The starting design is a 64-residue helical minibinder that lies against a largely helical surface on a segment of heat shock protein 90 from a flowering plant. All structures and binding effects described here are predicted by computation, and none is measured.

Target sequence: MIKRLVRKTFDMIQDIAESENKEDYKKFWENFGKLLKLGCIEDSGNHKRLTPLLRFHSSKSGDDLISLDQYVENMGEKQNAIYYLATDNLQSAKTARLLEKLLQKDIEVLYLVEPIDEVAIQNLQTYKEKKFVDISKEDLELG

Starting binder sequence: SKEEIRRLIEEAEEDLKIMGILAEAFRKMAELGIDSPEIRERRGELARAREAAEALLRQLKANQ

Computed backbone of the complex, before any changes:
């Protein structure tokens, strides 16, 4: 009973998140996104239901937000990883140069603007079998 | 058995945690004017399920 109700409620929220009225979900995300991220970290049994609801800024989204599904849908066939960057690391000239190189290759980079974003992504480890890669790592190899 | 009671306590606590997240989502939706008869009905169902789970958890802990 409870498990079915929880599933139906996630499905209702997911439908709202994917609706053509993206302004409703953007307002919701601005007010509720932190709690969803905490749920992804703390609830291993339901994180697959919460993960599609997450929204991020990216190198291609401008002021808009994207989902992980949108990221994966836009990935090129040869891209095997989801690239991300904590925006505090943009101060580094090395990191900024790596970002420019990825953009020249038409590789989208997720921007993590809050510390909890990093924790949520690290806890996920993969999304749809794609690993997350922090482009600020010193040993990052770009193919 | 005691193991069965412990497992049921853990399950109820997990359910309450998730239902708490969902209840907060509904509250924020209402504050933003995101509402419908379907959303209101689901919110009511969630509130009743939370009350039942809390009552069950109290009973389980009393028998631990």
């Amino acid at each position: 009973m409870i498990k079915r109700l929880v599933r139906k409620t996630f499905d209702m929220i997911q439908d709202i998140a994917e609706s053509e009225n993206k302004e409703d979900y953007k307002k919701f995300w601005e007010n509720f996104g932190k709690l969803l991220k905490l749920g992804c970290i703390e609830d291993s049994g339901n994180h697959k239901r919460l993960t599609p609801l997450l929204r991020f800024h990216s190198s291609k989204s401008g002021d808009d937000l994207i989902s992980l599904d949108q990221y994966v849908e836009n990935m090129g066939e040869k891209q095997n990883a989801i690239y991300y960057l904590a925006t505090d690391n943009l101060q580094s000239a090395k990191t900024a140069r790596l970002l420019e190189k990825l953009l020249q290759k038409d590789i989208e980079v997720l921007y993590l603007v809050e510390p909890i974003d990093e924790v949520a992504i690290q806890n996920l480890q993969t999304y749809k079998e794609k690993k997350f890669v922090d482009i600020s790592k010193e040993d990052l190899e770009l193919g | 058995s005691k193991e069965e009671i412990r497992r049921l306590i853990e399950e109820a606590e997990e359910d309450l945690k998730i239902m708490g997240i969902l209840a907060e989502a509904f509250r924020k939706m209402a504050e933003l004017g995101i509402d419908s008869p379907e959303i209101r009905e689901r919110r009511g169902e969630l509130a009743r399920a939370r009350e039942a789970a809390e009552a069950l958890l109290r009973q389980l802990k009393a028998n631990q």

Helix 1 of the binder supplies most of the interface. At one end, its D15 and K17 form salt bridges with target K3 and E42, and its M19 rests on target I2. Binder I18, L22 and F26 follow a strip made of target V6, T9, F10 and M12, while binder I21, E24, A25, M29 and L32 gather around the aromatic rings of target F28 and F32. In the binder's loop, I34 meets target D24. From helix 2, R42 hydrogen-bonds to the backbone of target K8, and binder E45 and L46 lean on target L5. Below, residues belong to the binder unless assigned to the target, and each trial is compared with the working design, the best one found up to that point.

Trial 1, L22I+R42E, scores below the starting design, which is kept. The variant cannot be placed reliably on the target, so only the old contacts offer clues. Isoleucine changes the shape presented to target V6, T9 and F10, and glutamate cannot replace arginine as a hydrogen-bond donor to the backbone of target K8. Either could be responsible.

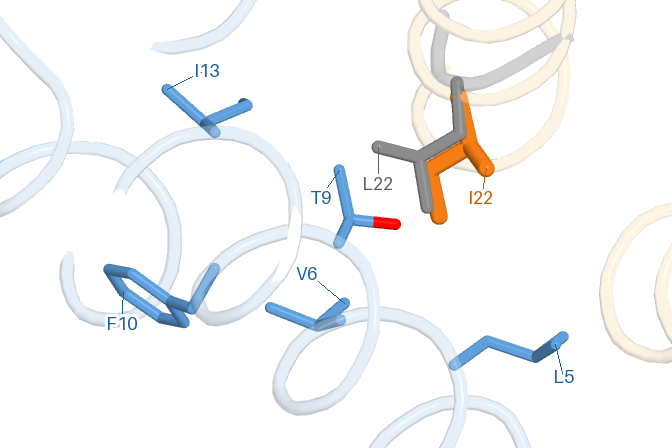
L22I beside target V6, T9 and F10, with the old side chain in gray, the new one in orange and target residues in blue. Here and below, any dashes link polar atoms that lie close in one sampled model; the text follows the consensus of the predictions, so the two can differ.

Trial 2 introduces I21L+A25M+K28Q and is predicted to stabilize the complex. Methionine keeps alanine's contacts with target F28 and F32 and also reaches target I13, plausibly filling hydrophobic space that a methyl group leaves open. Q28 lies against target F32, whereas lysine only grazed target N31. The binder shifts: position 21 loses steady contact, and D15 gives up its salt bridge to target K3. The three mutations share the credit and all enter the working design.

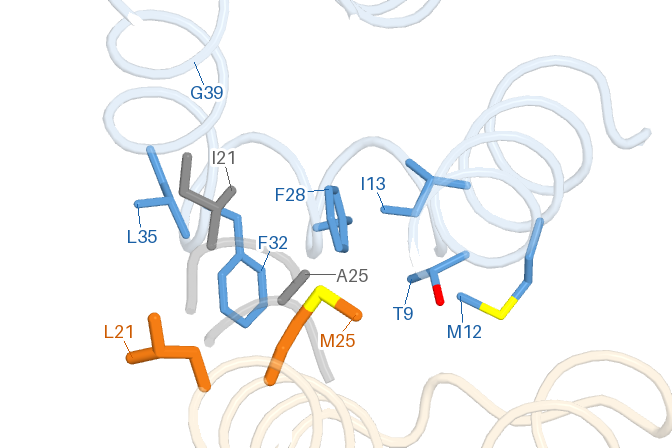
A25M and I21L, shown with target I13, F28, F32 and L35.

In trial 3, E38K+E45Q+L46F scores below the working design and is set aside. K38 turns a like-charge encounter with target D15 into a salt bridge, and F46 gains packing against target L5 and V6. However, Q45 lacks the glutamate's salt bridge to target K8, and both position 38 and M29 lose contact with target M12. These losses may outweigh the gains.

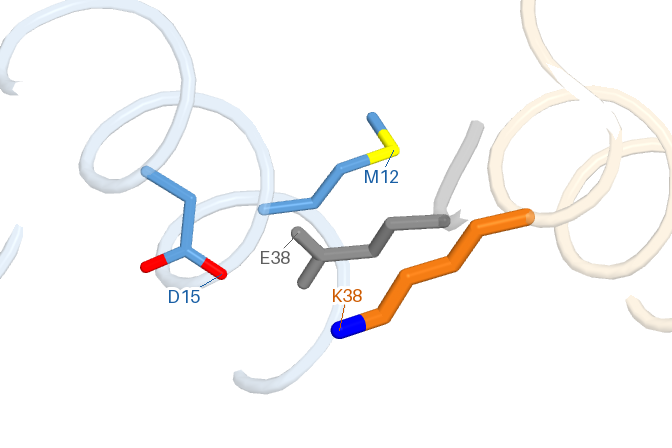
E38K next to target M12 and D15.

Q28L+L46V, in trial 4, is predicted to destabilize the complex and is not kept. The local contacts do not explain this, since L28 adds target N31 and V46 sits more fully on target L5. The cost may lie elsewhere, as L32 loses a backbone hydrogen bond to target K27 and I34 leaves target F28.

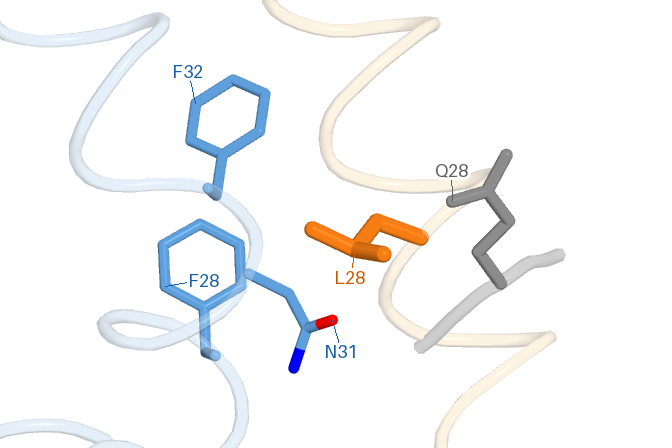
Q28L with target F28, N31 and F32.

Trial 5, K17R+L46I, scores above the working design, and both mutations are carried forward. Isoleucine settles against target L5, which leucine only brushed, and M29 picks up target F32. Neither lysine nor arginine at position 17 makes a steady contact. The fit of I46 is therefore the more visible explanation, although the trial does not separate the two.

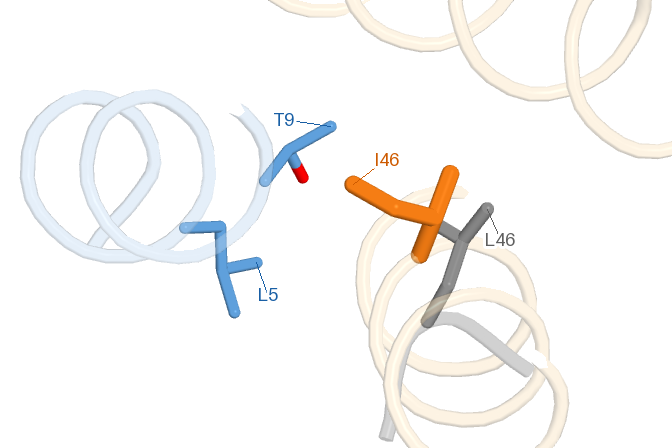
L46I alongside target L5 and T9.

With I18A+E38K+E45Q, trial 6 scores far below the working design and is discarded. Alanine hardly reaches target I2, on which isoleucine rested. K38 again pairs with target D15, while Q45 forfeits the salt bridge to target K8 and M29 leaves target M12. The new ion pair apparently cannot pay for the loss of the old one together with hydrophobic packing.

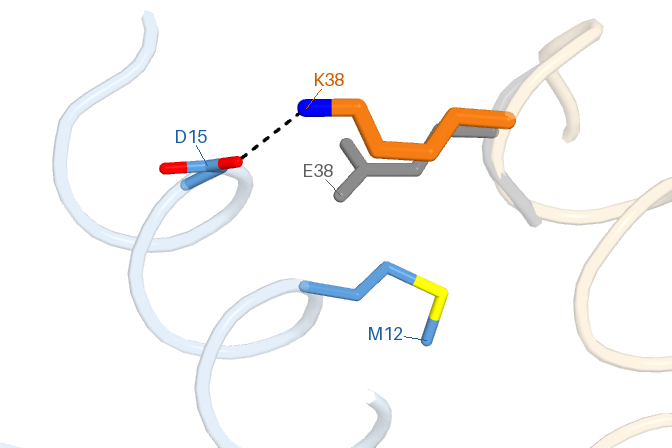
The E38K site, with M12 and D15 of the target.

Trial 7 combines L22F+L32G+E45P, which is predicted to destabilize the complex greatly and is dropped. No dependable binding arrangement emerges. Glycine removes the side chain that met target N31, proline removes the charge that paired with target K8, and both tend to weaken helices. Phenylalanine may also be too bulky for the space near target V6 and T9.

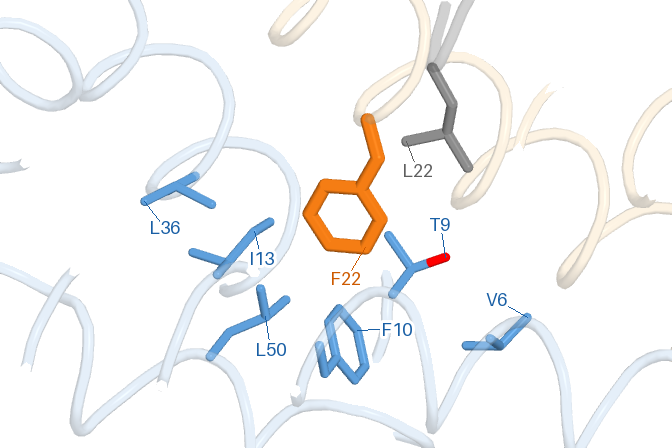
L22F among target V6, T9, F10 and I13.

Trial 8, I18A+E38K, scores below the working design, which stays unchanged. A18 still touches target I2, though it has less surface to bury. K38 bridges to target D15, but neither it nor M29 holds target M12. The penalty is smaller than in trial 6, which differs only by E45Q, suggesting that the glutamate's pairing with target K8 is useful in this background.

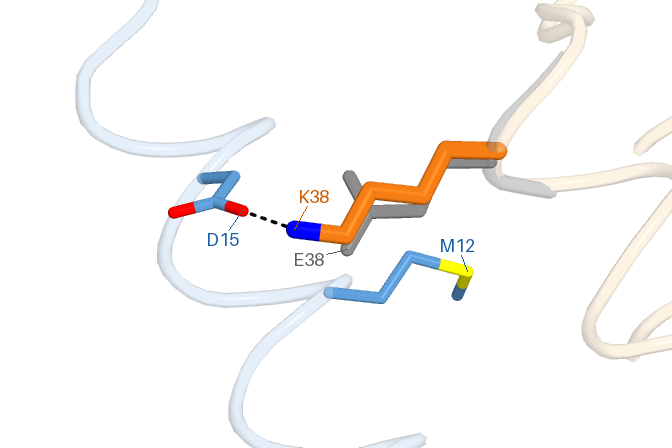
Target M12 and D15 around the binder's E38K mutation.

In trial 9, M25I+R42W+E45W scores far below the working design and is rejected. Its position on the target is uncertain. Isoleucine is shorter and stiffer than methionine and may fit poorly against target F28 and F32. The tryptophans put large rings where flexible, charged chains lay along target L5, K8 and M12, and the salt bridge from position 45 can no longer form.

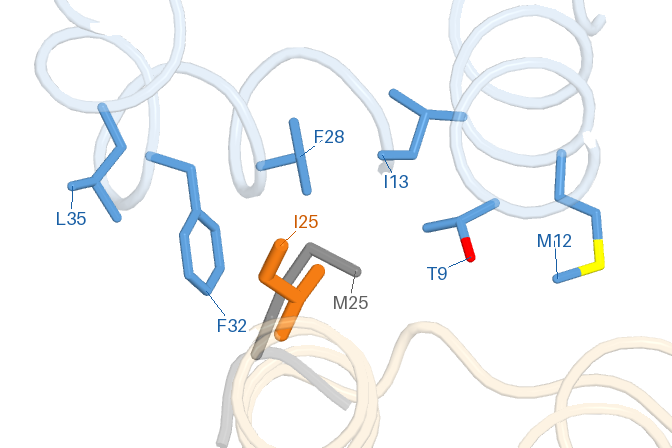
M25I in relation to target I13, F28 and F32.

Trial 10 makes D15F+M19L+E38Y and is predicted to destabilize the complex severely, so the working design stands. Before mutation, D15 and M19 both rest on target I2, and E38 lies on target M12 close to the target's D15. Tyrosine would remove that pairing of like charges, yet the variant finds no convincing placement, and the contacts cannot show which mutation is costly.

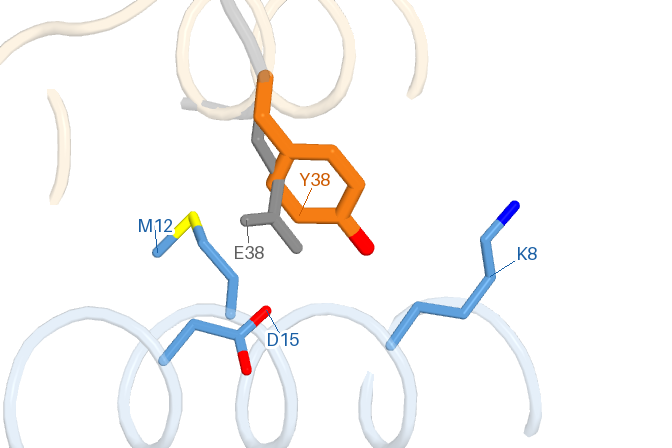
E38Y laid onto the earlier design's pose, near target K8, M12 and D15.

I18A+Q28F, in trial 11, scores below the working design and is not adopted. The new ring touches target F28, N31 and F32, where glutamine met only the last of these. The binder shifts, restoring the salt bridge from D15 to target K3 and bringing L21 onto target F32 and L50, while M29 and L32 lose contacts. A18 only skims target V6, F10 and N46, which may leave that patch underfilled.

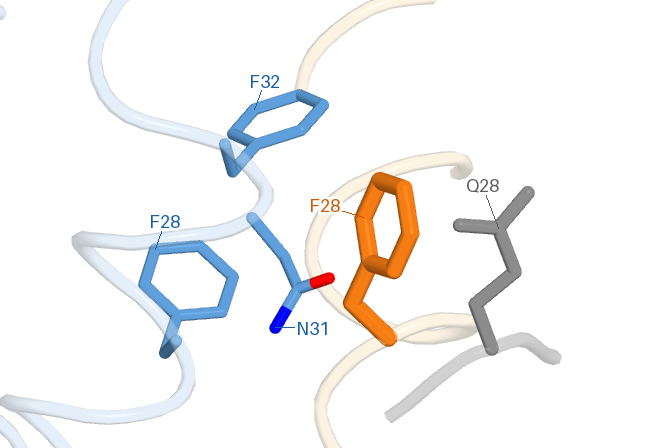
Q28F facing F28, N31 and F32 of the target.

Trial 12, L22A+Q28F+E45Q, is predicted to stabilize the complex and becomes the working design. Binder F28 makes the same contacts as in trial 11, and the binder again shifts and regains the salt bridge to target K3. This time I18 is present to cover target V6, F10 and N46. A22 fits against target F10, and its small size may let helix 1 seat more closely. Q45 stays on target L5 without the salt bridge to target K8, a loss this combination evidently tolerates. No single mutation can be credited.

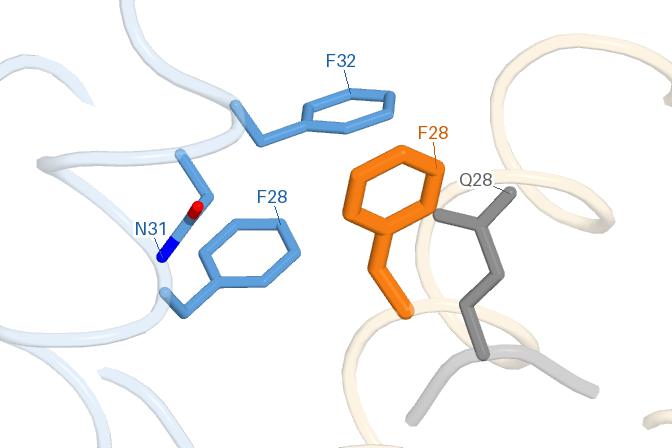
The Q28F site and target residues F28, N31 and F32.

In trial 13, M25A+F28L+I46L scores far below the new working design and is discarded. A25 retains most of methionine's partners but falls short of target L36. L28 meets the same residues as phenylalanine, without an aromatic face, and L46 loses target T9 and only grazes target L5. E14 and R17 gain contacts, but these apparently do not compensate for thinner packing at the mutated sites.

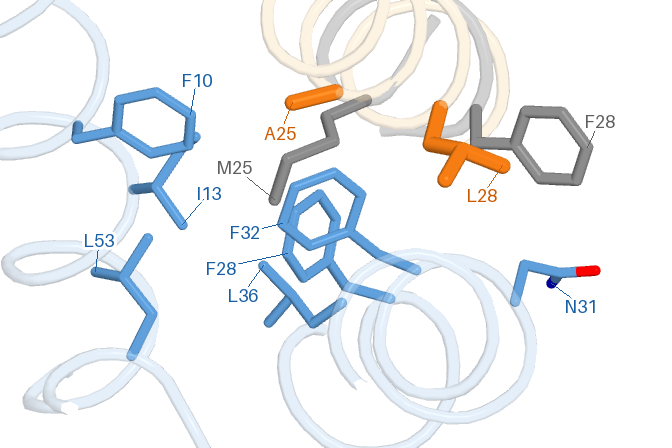
M25A and F28L with target I13, F28, N31, F32 and L36.

Trial 14, E14F+I18W+I46A, is predicted to destabilize the complex strongly and is not retained. With no trustworthy model of the bound variant, the explanation is tentative. Tryptophan may overfill the site that I18 occupies against target V6, F10 and N46, especially with another ring one helical turn away. Alanine at position 46 would also offer less to target L5 and T9.

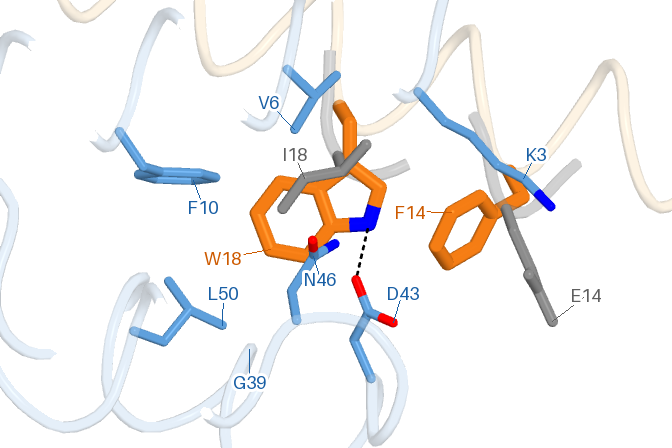
I18W and E14F near target K3, V6, F10 and N46.

A22Y+F28L+R42Y, in trial 15, scores far below the working design and is set aside. The binding geometry is unresolved. Tyrosine probably needs more room than A22 has against target F10, and leucine removes the ring beside target F28 and F32. At position 42, a rigid tyrosine is unlikely to reproduce arginine's reach along target T9 and M12 to the backbone of target K8.

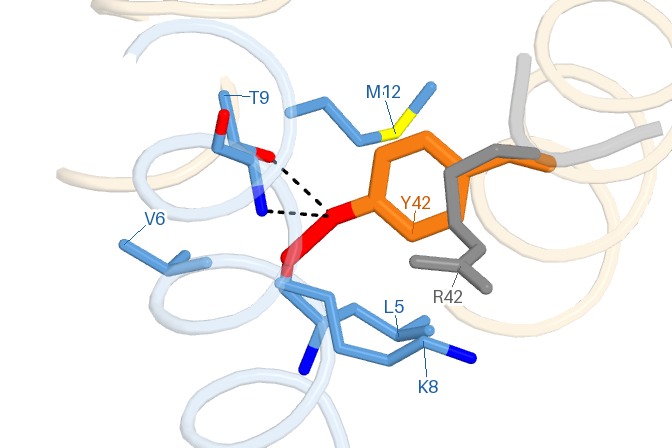
R42Y beside target K8, T9 and M12.

Trial 16 introduces D15V+I18R+R42S, is predicted to destabilize the complex greatly, and leaves the working design in place. The variant has no well-defined pose, but each mutation has a plausible cost. Valine cannot form the salt bridge to target K3, arginine brings a charge to hydrophobic target V6 and F10, and serine is probably too short to cover target K8, T9 and M12.

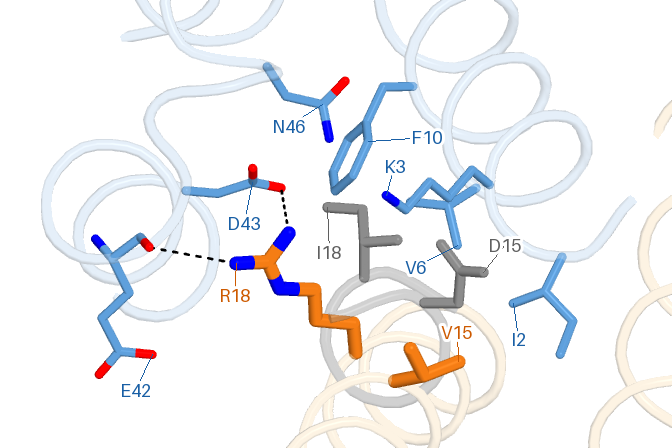
I18R and D15V with target I2, K3, V6, F10 and N46.

With D15I+F28E+L32Y, trial 17 scores far below the working design and is rejected. New contacts cannot be assigned with confidence. Isoleucine removes the acidic partner of target K3, and glutamate would put a carboxylate against target F28 and F32, where shedding its water is likely to be costly. Tyrosine may further disturb the fit that L32 has with target K27 and F28.

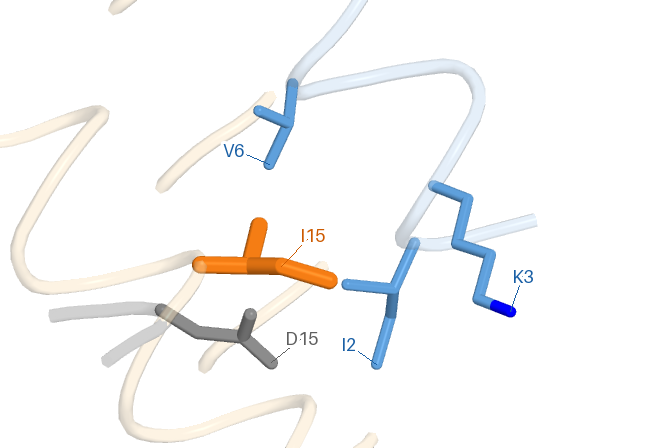
D15I next to target I2, K3 and V6.

Trial 18, M25R+I34F, is predicted to destabilize the complex severely and is dropped. M25 is surrounded by target I13, F28, F32 and L36, none of which can offset a positive charge, so arginine is a likely source of the penalty. The larger loop residue near target D24 may contribute too, and there is no reliable structure to distinguish them.

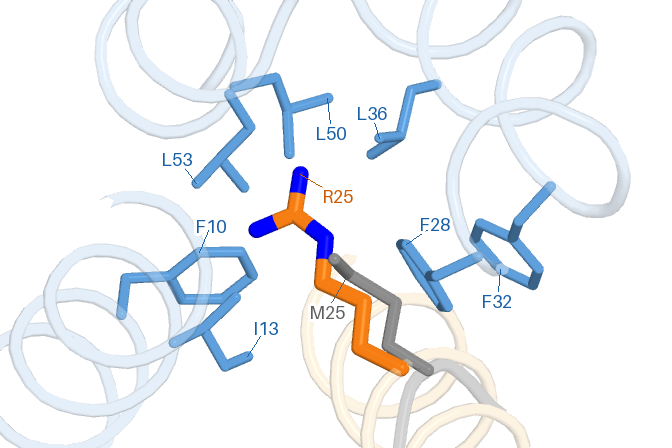
M25R laid onto the earlier design's pose, among target I13, F28, F32 and L36.

In trial 19, M19R+I34V+R42M scores far below the working design and is not kept. Its bound arrangement is again uncertain. Arginine places a charge where methionine lay on target I2, and valine shortens the loop side chain that meets target D24. Methionine at position 42 could preserve some packing, but its side chain cannot donate the hydrogen bond to the backbone of target K8.

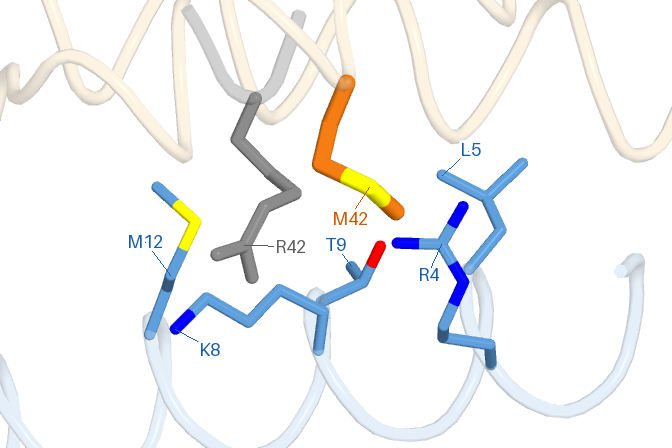
R42M with target L5, K8, T9 and M12.

The best design overall is the one from trial 12. It carries K17R+I21L+L22A+A25M+K28F+E45Q+L46I, scores far above the starting design and has a confidently predicted interface.

Final binder sequence: SKEEIRRLIEEAEEDLRIMGLAAEMFRFMAELGIDSPEIRERRGQIARAREAAEALLRQLKANQ

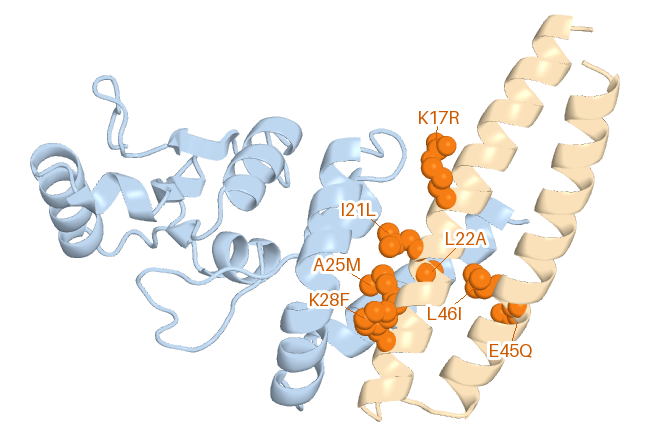
The whole final complex, with the target in pale blue, the binder in pale orange and the side chains that differ from the start as orange spheres.

Against this target, the predictions favor a hydrophobic helical face whose side chains are matched in size to the surface beneath them. Because mutations come in groups, the preferences at single positions are inferences. At the center, they point to a long, flexible, nonpolar residue at position 25, reaching target I13, F28, F32 and L36, and an aromatic ring at position 28 against target F28, N31 and F32. In the final arrangement, position 22 suits a small residue and position 18 a medium, branched one over target V6 and F10. Binder M19, L21, F26, M29 and L32 complete this face.

Around it, the predictions favor an acid at position 15 to pair with target K3, arginine at position 42 to reach the backbone of target K8, and isoleucine at position 46 on target L5 and T9. Glutamine is tolerated at position 45 in the final combination. Designs score lower when they include charges at hydrophobic positions 18, 19 or 25, glutamate at 28, large rings at 18 or 22, alanine at 18, 25 or 46, any of the tested replacements for R42, or glycine and proline within the helices. A new salt bridge from position 38 to target D15 never accompanies an improvement, so the predictions favor preserving the fitted hydrophobic surface over adding contacts at its edge.